How does a small helical protein grip a surface where acidic side chains lie scattered among hydrophobic and aromatic ones? Covering the nonpolar groups is usually favorable, but every polar group taken out of water needs a new partner. This is the problem posed by a site of strands and loops on a DUF2531 family protein from Stenotrophomonas koreensis.

Target sequence: MGMIGSWLLLAAVAAADTQWQPPPAELRGVWFQQDPEQLQCQRLLQARDPWEHEGSVLIGALWIDDRVLHNWADYGEGDIHQVVRSVQVSPTQWQLEVSVGIDTLPDLEQDSSFPLWLSLADGVLVWHEQTGQRYTRAWQRCSDLPPRPDGN

Starting minibinder, 78 residues: MSPVAYYIKLYKAGGRKSPEVKRTLAGFVEVAIKEIERVLKNGDAPSPAARDFLERRLDRYRQLLAKLRGEIAADEAQ

Co-folded model of the target and the binder:
Amino acid sequence: MGMIGSWLLLAAVAAADTQWQPPPAELRGVWFQQDPEQLQCQRLLQARDPWEHEGSVLIGALWIDDRVLHNWADYGEGDIHQVVRSVQVSPTQWQLEVSVGIDTLPDLEQDSSFPLWLSLADGVLVWHEQTGQRYTRAWQRCSDLPPRPDGN
Amino acid sequence: MSPVAYYIKLYKAGGRKSPEVKRTLAGFVEVAIKEIERVLKNGDAPSPAARDFLERRLDRYRQLLAKLRGEIAADEAQ
Repeated sequence: MGMIGSWLLLAAVAAADTQWQPPPAELRGVWFQQDPEQLQCQRLLQARDPWEHEGSVLIGALWIDDRVLHNWADYGEGDIHQVVRSVQVSPTQWQLEVSVGIDTLPDLEQDSSFPLWLSLADGVLVWHEQTGQRYTRAWQRCSDLPPRPDGN
Repeated sequence: MSPVAYYIKLYKAGGRKSPEVKRTLAGFVEVAIKEIERVLKNGDAPSPAARDFLERRLDRYRQLLAKLRGEIAADEAQ
């Protein structure tokens, strides 16, 4: 383990310096903002094919997978975040630096990044930004990620 | 695809070298900002989630516009 572990640590550091990092695995899934009616999650769970009508049941979702944190809008558009840097500061808290693309993937050179703080407790994800005006939103986990239509 | 999204793709695909692409994108972003500001001022967002999304999109569009204006000014100084 020593020699192999040392190589794995070096590779992980190199990847963090040069490319996007995956979002934390614990946070992956489909989330909706907390709302007394919870109708959006119910519509997704009852959908026979969530990709029907160009994914309309996903509108308003926060989609977190191994590549993006995507605030889902019409036609699969919306705000698409990729992780520049990720630090887990406790078992339930992450400090991320993310870049966001408007209706498309972000570009490291052209799209600005900002600190994003995430915490998870009792199935509730708190999304917190401190860029100028503070933004804090609570998200409730709805489901695992449905398979994408083309096998993704 | 919205005009903003289309021109963002052109910009990223090499349109950064085109003052016309940048000026056109800035124009579309300005229009989008004004429309979002109108919707938010008038309370016309159809839900709290939609209002939240529009507020975040407005912030992102303002940042993009500032970046584009800086680049356009740099181009004109050449």

None of these binders has been made or assayed, so every structure and every effect on binding is a computed prediction. Each round applies replacements to the binder that stands as the running best and is judged against it.

Problem: Binder Arg60, on helix 3, forms a salt bridge with target Asp79, hydrogen-bonds to His81 and lies against Val100 and Ile102. What does R60G do?

Solution: Predicted affinity is lower, and the starting design stays. No reliable bound arrangement emerges, but glycine presumably gives up both the charge pairing and the nonpolar contact, and may loosen the helix.

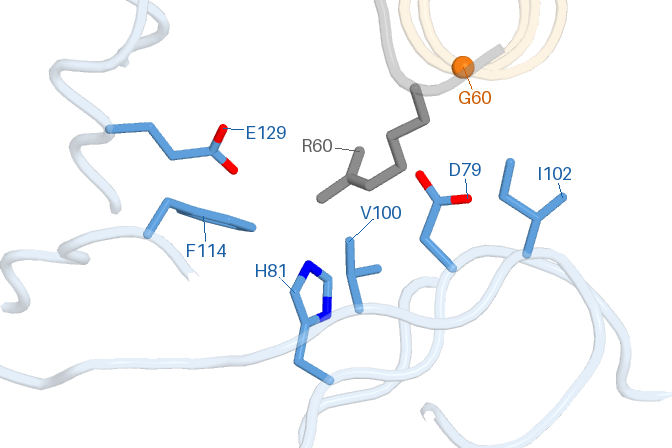
R60G near target Asp79, His81, Val100 and Ile102, with the old side chain gray, the new residue orange and the target's residues blue. Each close-up shows one of several predicted models, with close polar atoms joined by dashes; a bond that most other predictions lack is treated as absent in the text.

Problem: Binder Ala50, also on helix 3, has no lasting contact with the target. How does A50R fare?

Solution: It is predicted to be helpful and is carried forward. The arginine reaches target Asp74, and that salt bridge probably outweighs the loss of packing between binder Asp52 and target Arg137.

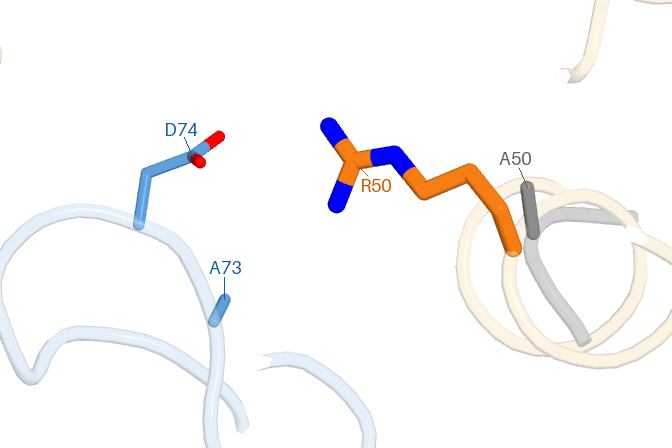
A50R beside target Ala73 and Asp74.

Problem: On binder helix 1, Ile8 rests on target Ile102, Lys9 grazes target Thr104, and Lys12 pairs with target Asp111 while touching Asp107 and Gln110. What follows from I8K/K9G/K12R?

Solution: The set is predicted to be very harmful and is dropped. The binder cannot be placed with confidence. Putting a charge against hydrophobic target Ile102 is a plausible cause, though the replacements cannot be judged separately.

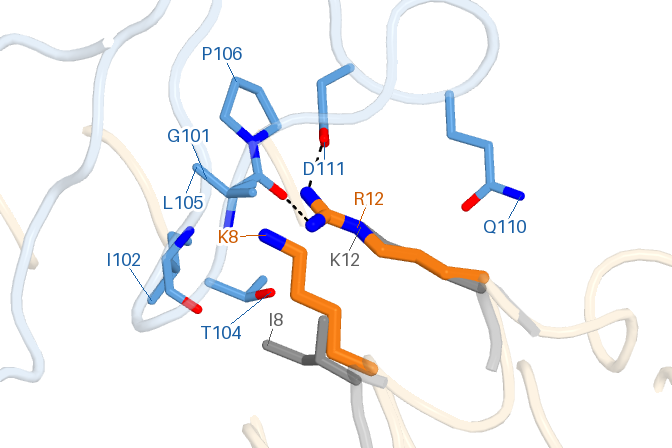
I8K and K12R with target Ile102, Thr104, Gln110 and Asp111.

Problem: Binder Arg57 bridges target Asp79 and Asp103, bonds to the Gly78 backbone and touches Ile102. Binder Ala5 and Leu64 only brush target Asp103 and Ile102, respectively. What about A5G/R57A/L64K?

Solution: Predicted affinity is far lower, so the running best stands. There is no dependable structure to inspect. Losing the arginine's network may matter, as may adding a charge near target Ile102 or a glycine to a helix.

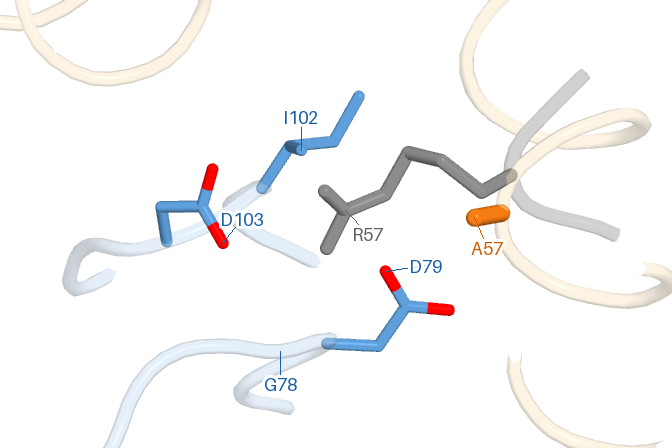
R57A among target Gly78, Asp79, Ile102 and Asp103.

Problem: Binder Ser2, in a loop, skims target Glu77 and Asp103. Binder Phe53 covers target Ala73 and Gly78, and binder Arg56 pairs with target Glu129 and leans on Tyr135. What does S2T/F53Q/R56H bring?

Solution: It is predicted to stabilize the complex greatly, and all three replacements join the running best. Binder Thr2 nestles against target Tyr75 and hydrogen-bonds to Glu77. Binder Gln53 bonds to target Asn71 and the Trp72 backbone, while binder His56 bonds to target Glu129 and still meets Tyr135. Binder Ile8 and Lys12 also gain contact with target Thr104. Better-matched polar partners are a likely explanation, but the credit belongs to the set.

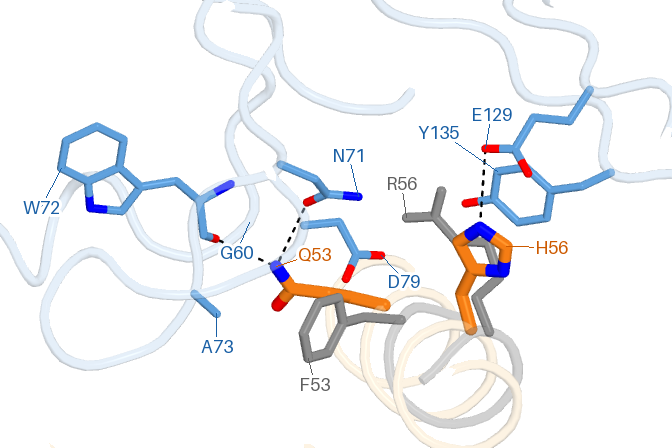
F53Q and R56H with target Asn71, Trp72, Glu129 and Tyr135.

Problem: Binder Asp52 forms a salt bridge with target Arg137 and hydrogen-bonds to Gln33 and Tyr135. Binder Tyr61 and Leu64 sit against target Ile102, the tyrosine also bonding to target Asp103. How does D52R/Y61K/L64F compare?

Solution: The combination is predicted to be strongly harmful and is set aside. Binder Lys61 pairs with target Asp103 but leaves Ile102, which the new phenylalanine still touches. Binder Arg52 finds hydrogen bonds to target Gln33 and the Gln34 backbone, yet sits close to Arg137. Repulsion between like charges and thinner hydrophobic cover probably both contribute.

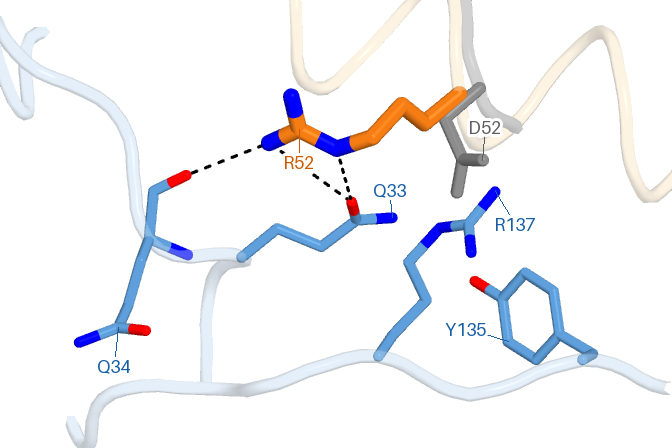
D52R beside target Gln33, Gln34, Tyr135 and Arg137.

Problem: Binder Lys12 now hydrogen-bonds to target Thr104, the Leu105 backbone and Gln110, and pairs with Asp111. What is the effect of K12H?

Solution: Predicted affinity is much lower, and lysine stays. The histidine only rests against target Asp107. Shorter and mostly neutral, it seems unable to tie into this loop as lysine does, despite new contact between binder Arg16 and target Gln110.

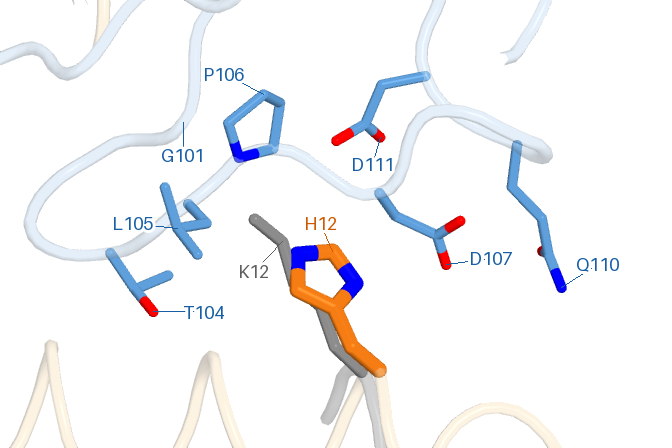
K12H at the target loop containing Thr104, Leu105, Asp107, Gln110 and Asp111.

Problem: Binder Asp59 is just within reach of target Gln133. Binder Arg60 now bridges target Asp79 and Glu129, binder Tyr61 bonds to target Asp103, and both cover target Ile102. Where does D59S/R60K/Y61A lead?

Solution: It is predicted to destabilize the complex severely and is not kept. With no trustworthy placement, we can only infer that alanine uncovers target Ile102, or that lysine keeps arginine's charge without matching its reach.

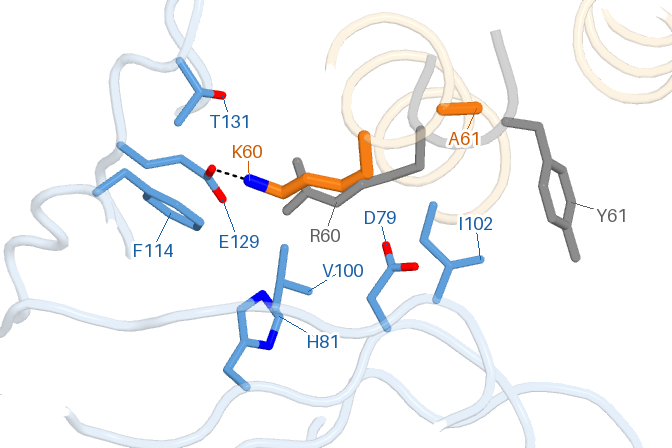
R60K and Y61A near target Asp79, Ile102 and Glu129.

Problem: Binder Lys9 lies against target Thr104, binder His56 engages target Glu129 and Tyr135, and binder Arg60 holds target Asp79, Glu129 and Ile102. What happens with K9R/H56E/R60S?

Solution: The running best remains, since predicted affinity is far lower. Binder Arg9 hardly reaches the target. Binder Glu56 pairs with target Arg137, and binder Ser60 still touches target Ile102, but their former bonds to target Asp79 and Glu129 are gone. Leaving those acids without these partners is probably costly.

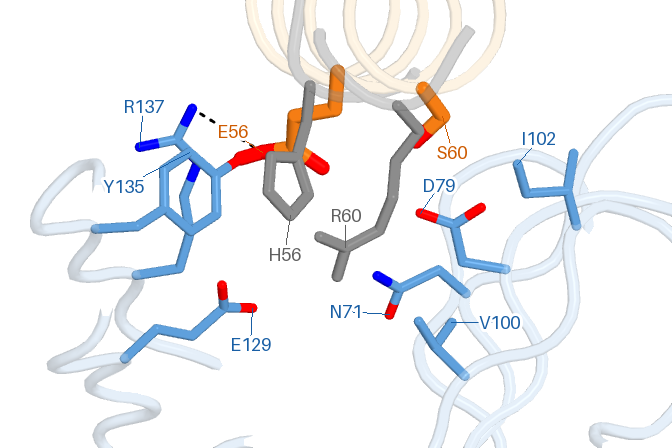
H56E and R60S with target Asp79, Ile102, Glu129 and Arg137.

Problem: In the running best, binder Arg57 contacts target Ala73 and forms a salt bridge with Asp103. How does R57W fare?

Solution: This replacement is predicted to be very harmful and is discarded. The ring spreads over target Trp72, Ala73 and Gly78, but the added packing apparently cannot make up for the lost charge pair.

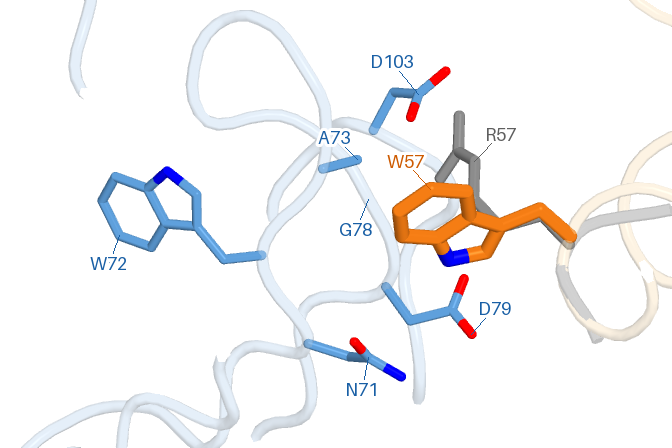
R57W among target Trp72, Ala73, Gly78 and Asp103.

Problem: Binder Gln53 hydrogen-bonds to target Asn71 and the Trp72 backbone. What does Q53S do?

Solution: Serine is predicted to destabilize the complex greatly, so glutamine is retained. The new side chain makes no persistent target contact, and binder Arg50 loses its salt bridge to target Asp74. Though polar, serine is probably too short to span the gap.

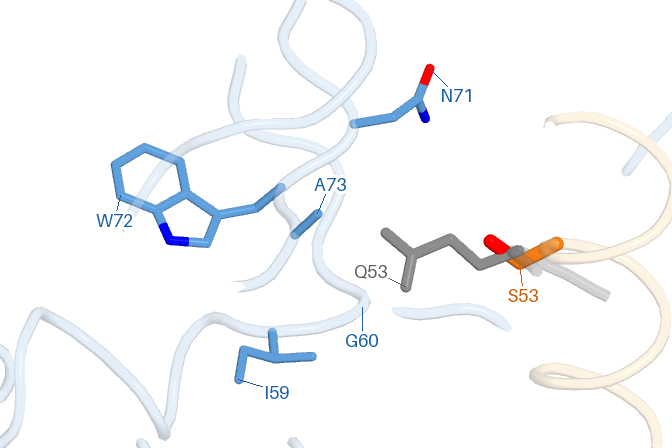
Q53S beside target Asn71, Trp72 and Ala73.

Problem: Binder Lys9 meets target Thr104, binder Asp52 engages target Gln33, Tyr135 and Arg137, and binder Asp59 brushes target Gln133. What about K9E/D52E/D59N?

Solution: Predicted affinity is much lower, and the set is dropped. Local contacts explain this poorly: binder Glu9 still meets target Thr104, binder Glu52 keeps the salt bridge, and binder Asn59 gains a bond to target Gln133. The cost may lie in hydrogen bonds lost around the interface, to target Glu77, Gln110, Glu129 and Tyr135.

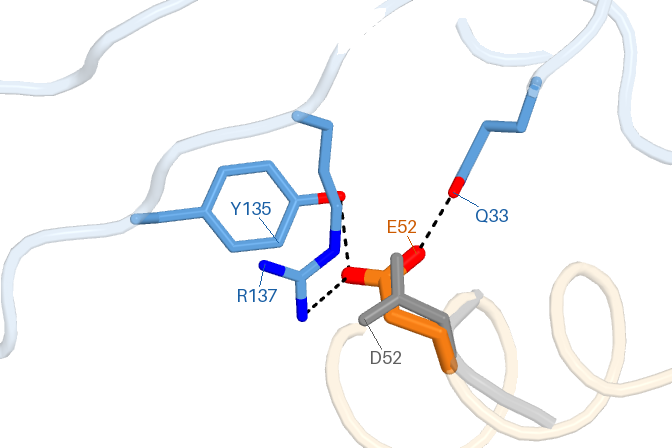
D52E with target Gln33, Tyr135 and Arg137.

Problem: Binder Arg57 still touches target Ala73 and pairs with Asp103. What comes of R57S?

Solution: It is predicted to be strongly harmful, and arginine stays. Serine holds on to nothing on the target. Since a small polar residue and a large aromatic one both fall short here, a long, positively charged side chain is the likely requirement.

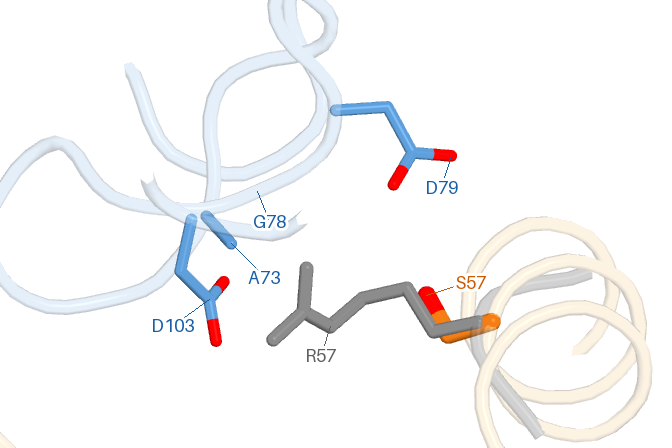
R57S near target Ala73, Gly78, Asp79 and Asp103.

Problem: Binder Arg50 lies along target Ile59 and pairs with target Asp74. Binder Tyr11 and Asp59 make glancing contact with target Gln110 and Gln133, respectively. How does Y11I/R50Y/D59E turn out?

Solution: The trio is predicted to destabilize the complex severely and is rejected. No bound geometry is convincing. Losing the charge that faces target Asp74 may contribute, but the other replacements could share the blame.

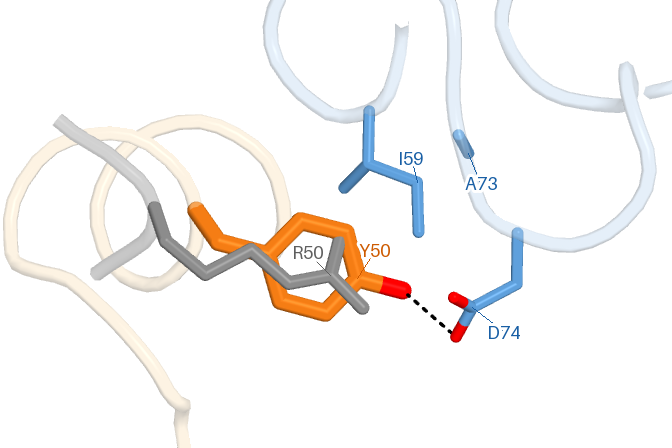
R50Y beside target Ile59, Ala73 and Asp74.

Problem: Binder His56 hydrogen-bonds to target Glu129 and leans on Tyr135. What follows from H56F?

Solution: With phenylalanine, predicted affinity is far lower, so histidine remains. The new ring lies against target Arg134 and Arg137 instead, and binder Asp52 loses its bond to target Tyr135. The position seems to need a hydrogen-bond donor for target Glu129, which phenylalanine cannot supply.

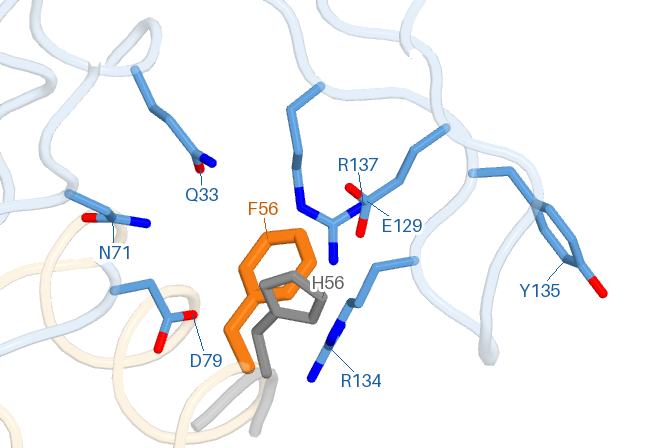
H56F with target Glu129, Arg134, Tyr135 and Arg137.

Problem: Binder Arg50 has both its salt bridge to target Asp74 and its contact with target Ile59. What is the effect of R50K?

Solution: It is predicted to be harmful, and the running best is unchanged. Lysine keeps the salt bridge but not the contact with target Ile59, and several binder helix 1 contacts with target Thr104 disappear. Arginine's broad, flat tip may therefore offer something beyond charge.

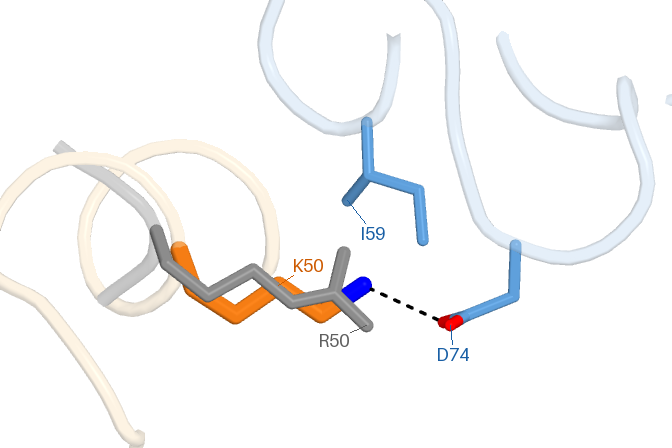
R50K beside target Ile59 and Asp74.

The best design overall carries S2T/A50R/F53Q/R56H. Its predicted affinity is far higher than that of the start, and its interface is modelled with confidence.

Final sequence: MTPVAYYIKLYKAGGRKSPEVKRTLAGFVEVAIKEIERVLKNGDAPSPARRDQLEHRLDRYRQLLAKLRGEIAADEAQ

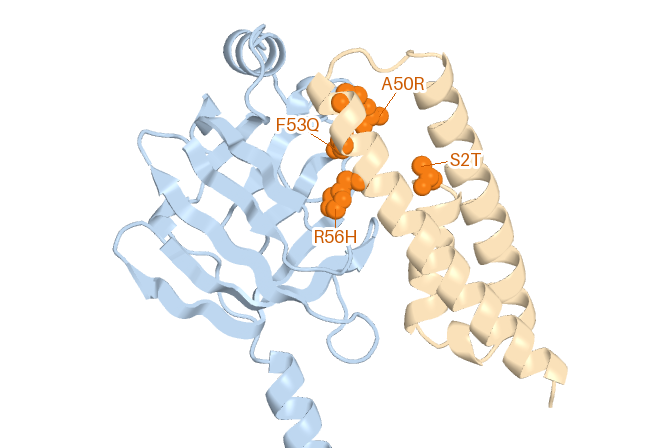
The whole final complex, with the target pale blue, the binder pale orange and the side chains that differ from the start as orange spheres.

What, then, does this target want? On binder helix 3, the predictions favor arginines facing acids: Arg50 for target Asp74, Arg57 for target Asp103, and Arg60 for target Asp79 and Glu129. Positive charge is not favored everywhere, since binder Asp52 suits target Arg137. Among these charges belong polar side chains of suitable reach, with binder Gln53 serving target Asn71 and Trp72, and binder His56 serving target Glu129.

Elsewhere, the predictions favor binder Lys12 in the target loop from Thr104 to Asp111. They also support binder Thr2 beside target Glu77, and a nonpolar cover of binder Ile8, Tyr61 and Leu64 over target Ile102, although those positions are varied only in combinations. They argue against shortening the side chains that reach polar partners, exchanging salt bridges or hydrogen bonds for aromatic bulk, and placing like charges together. Even a conservative replacement deserves caution, because matching the charge does not guarantee matching the shape.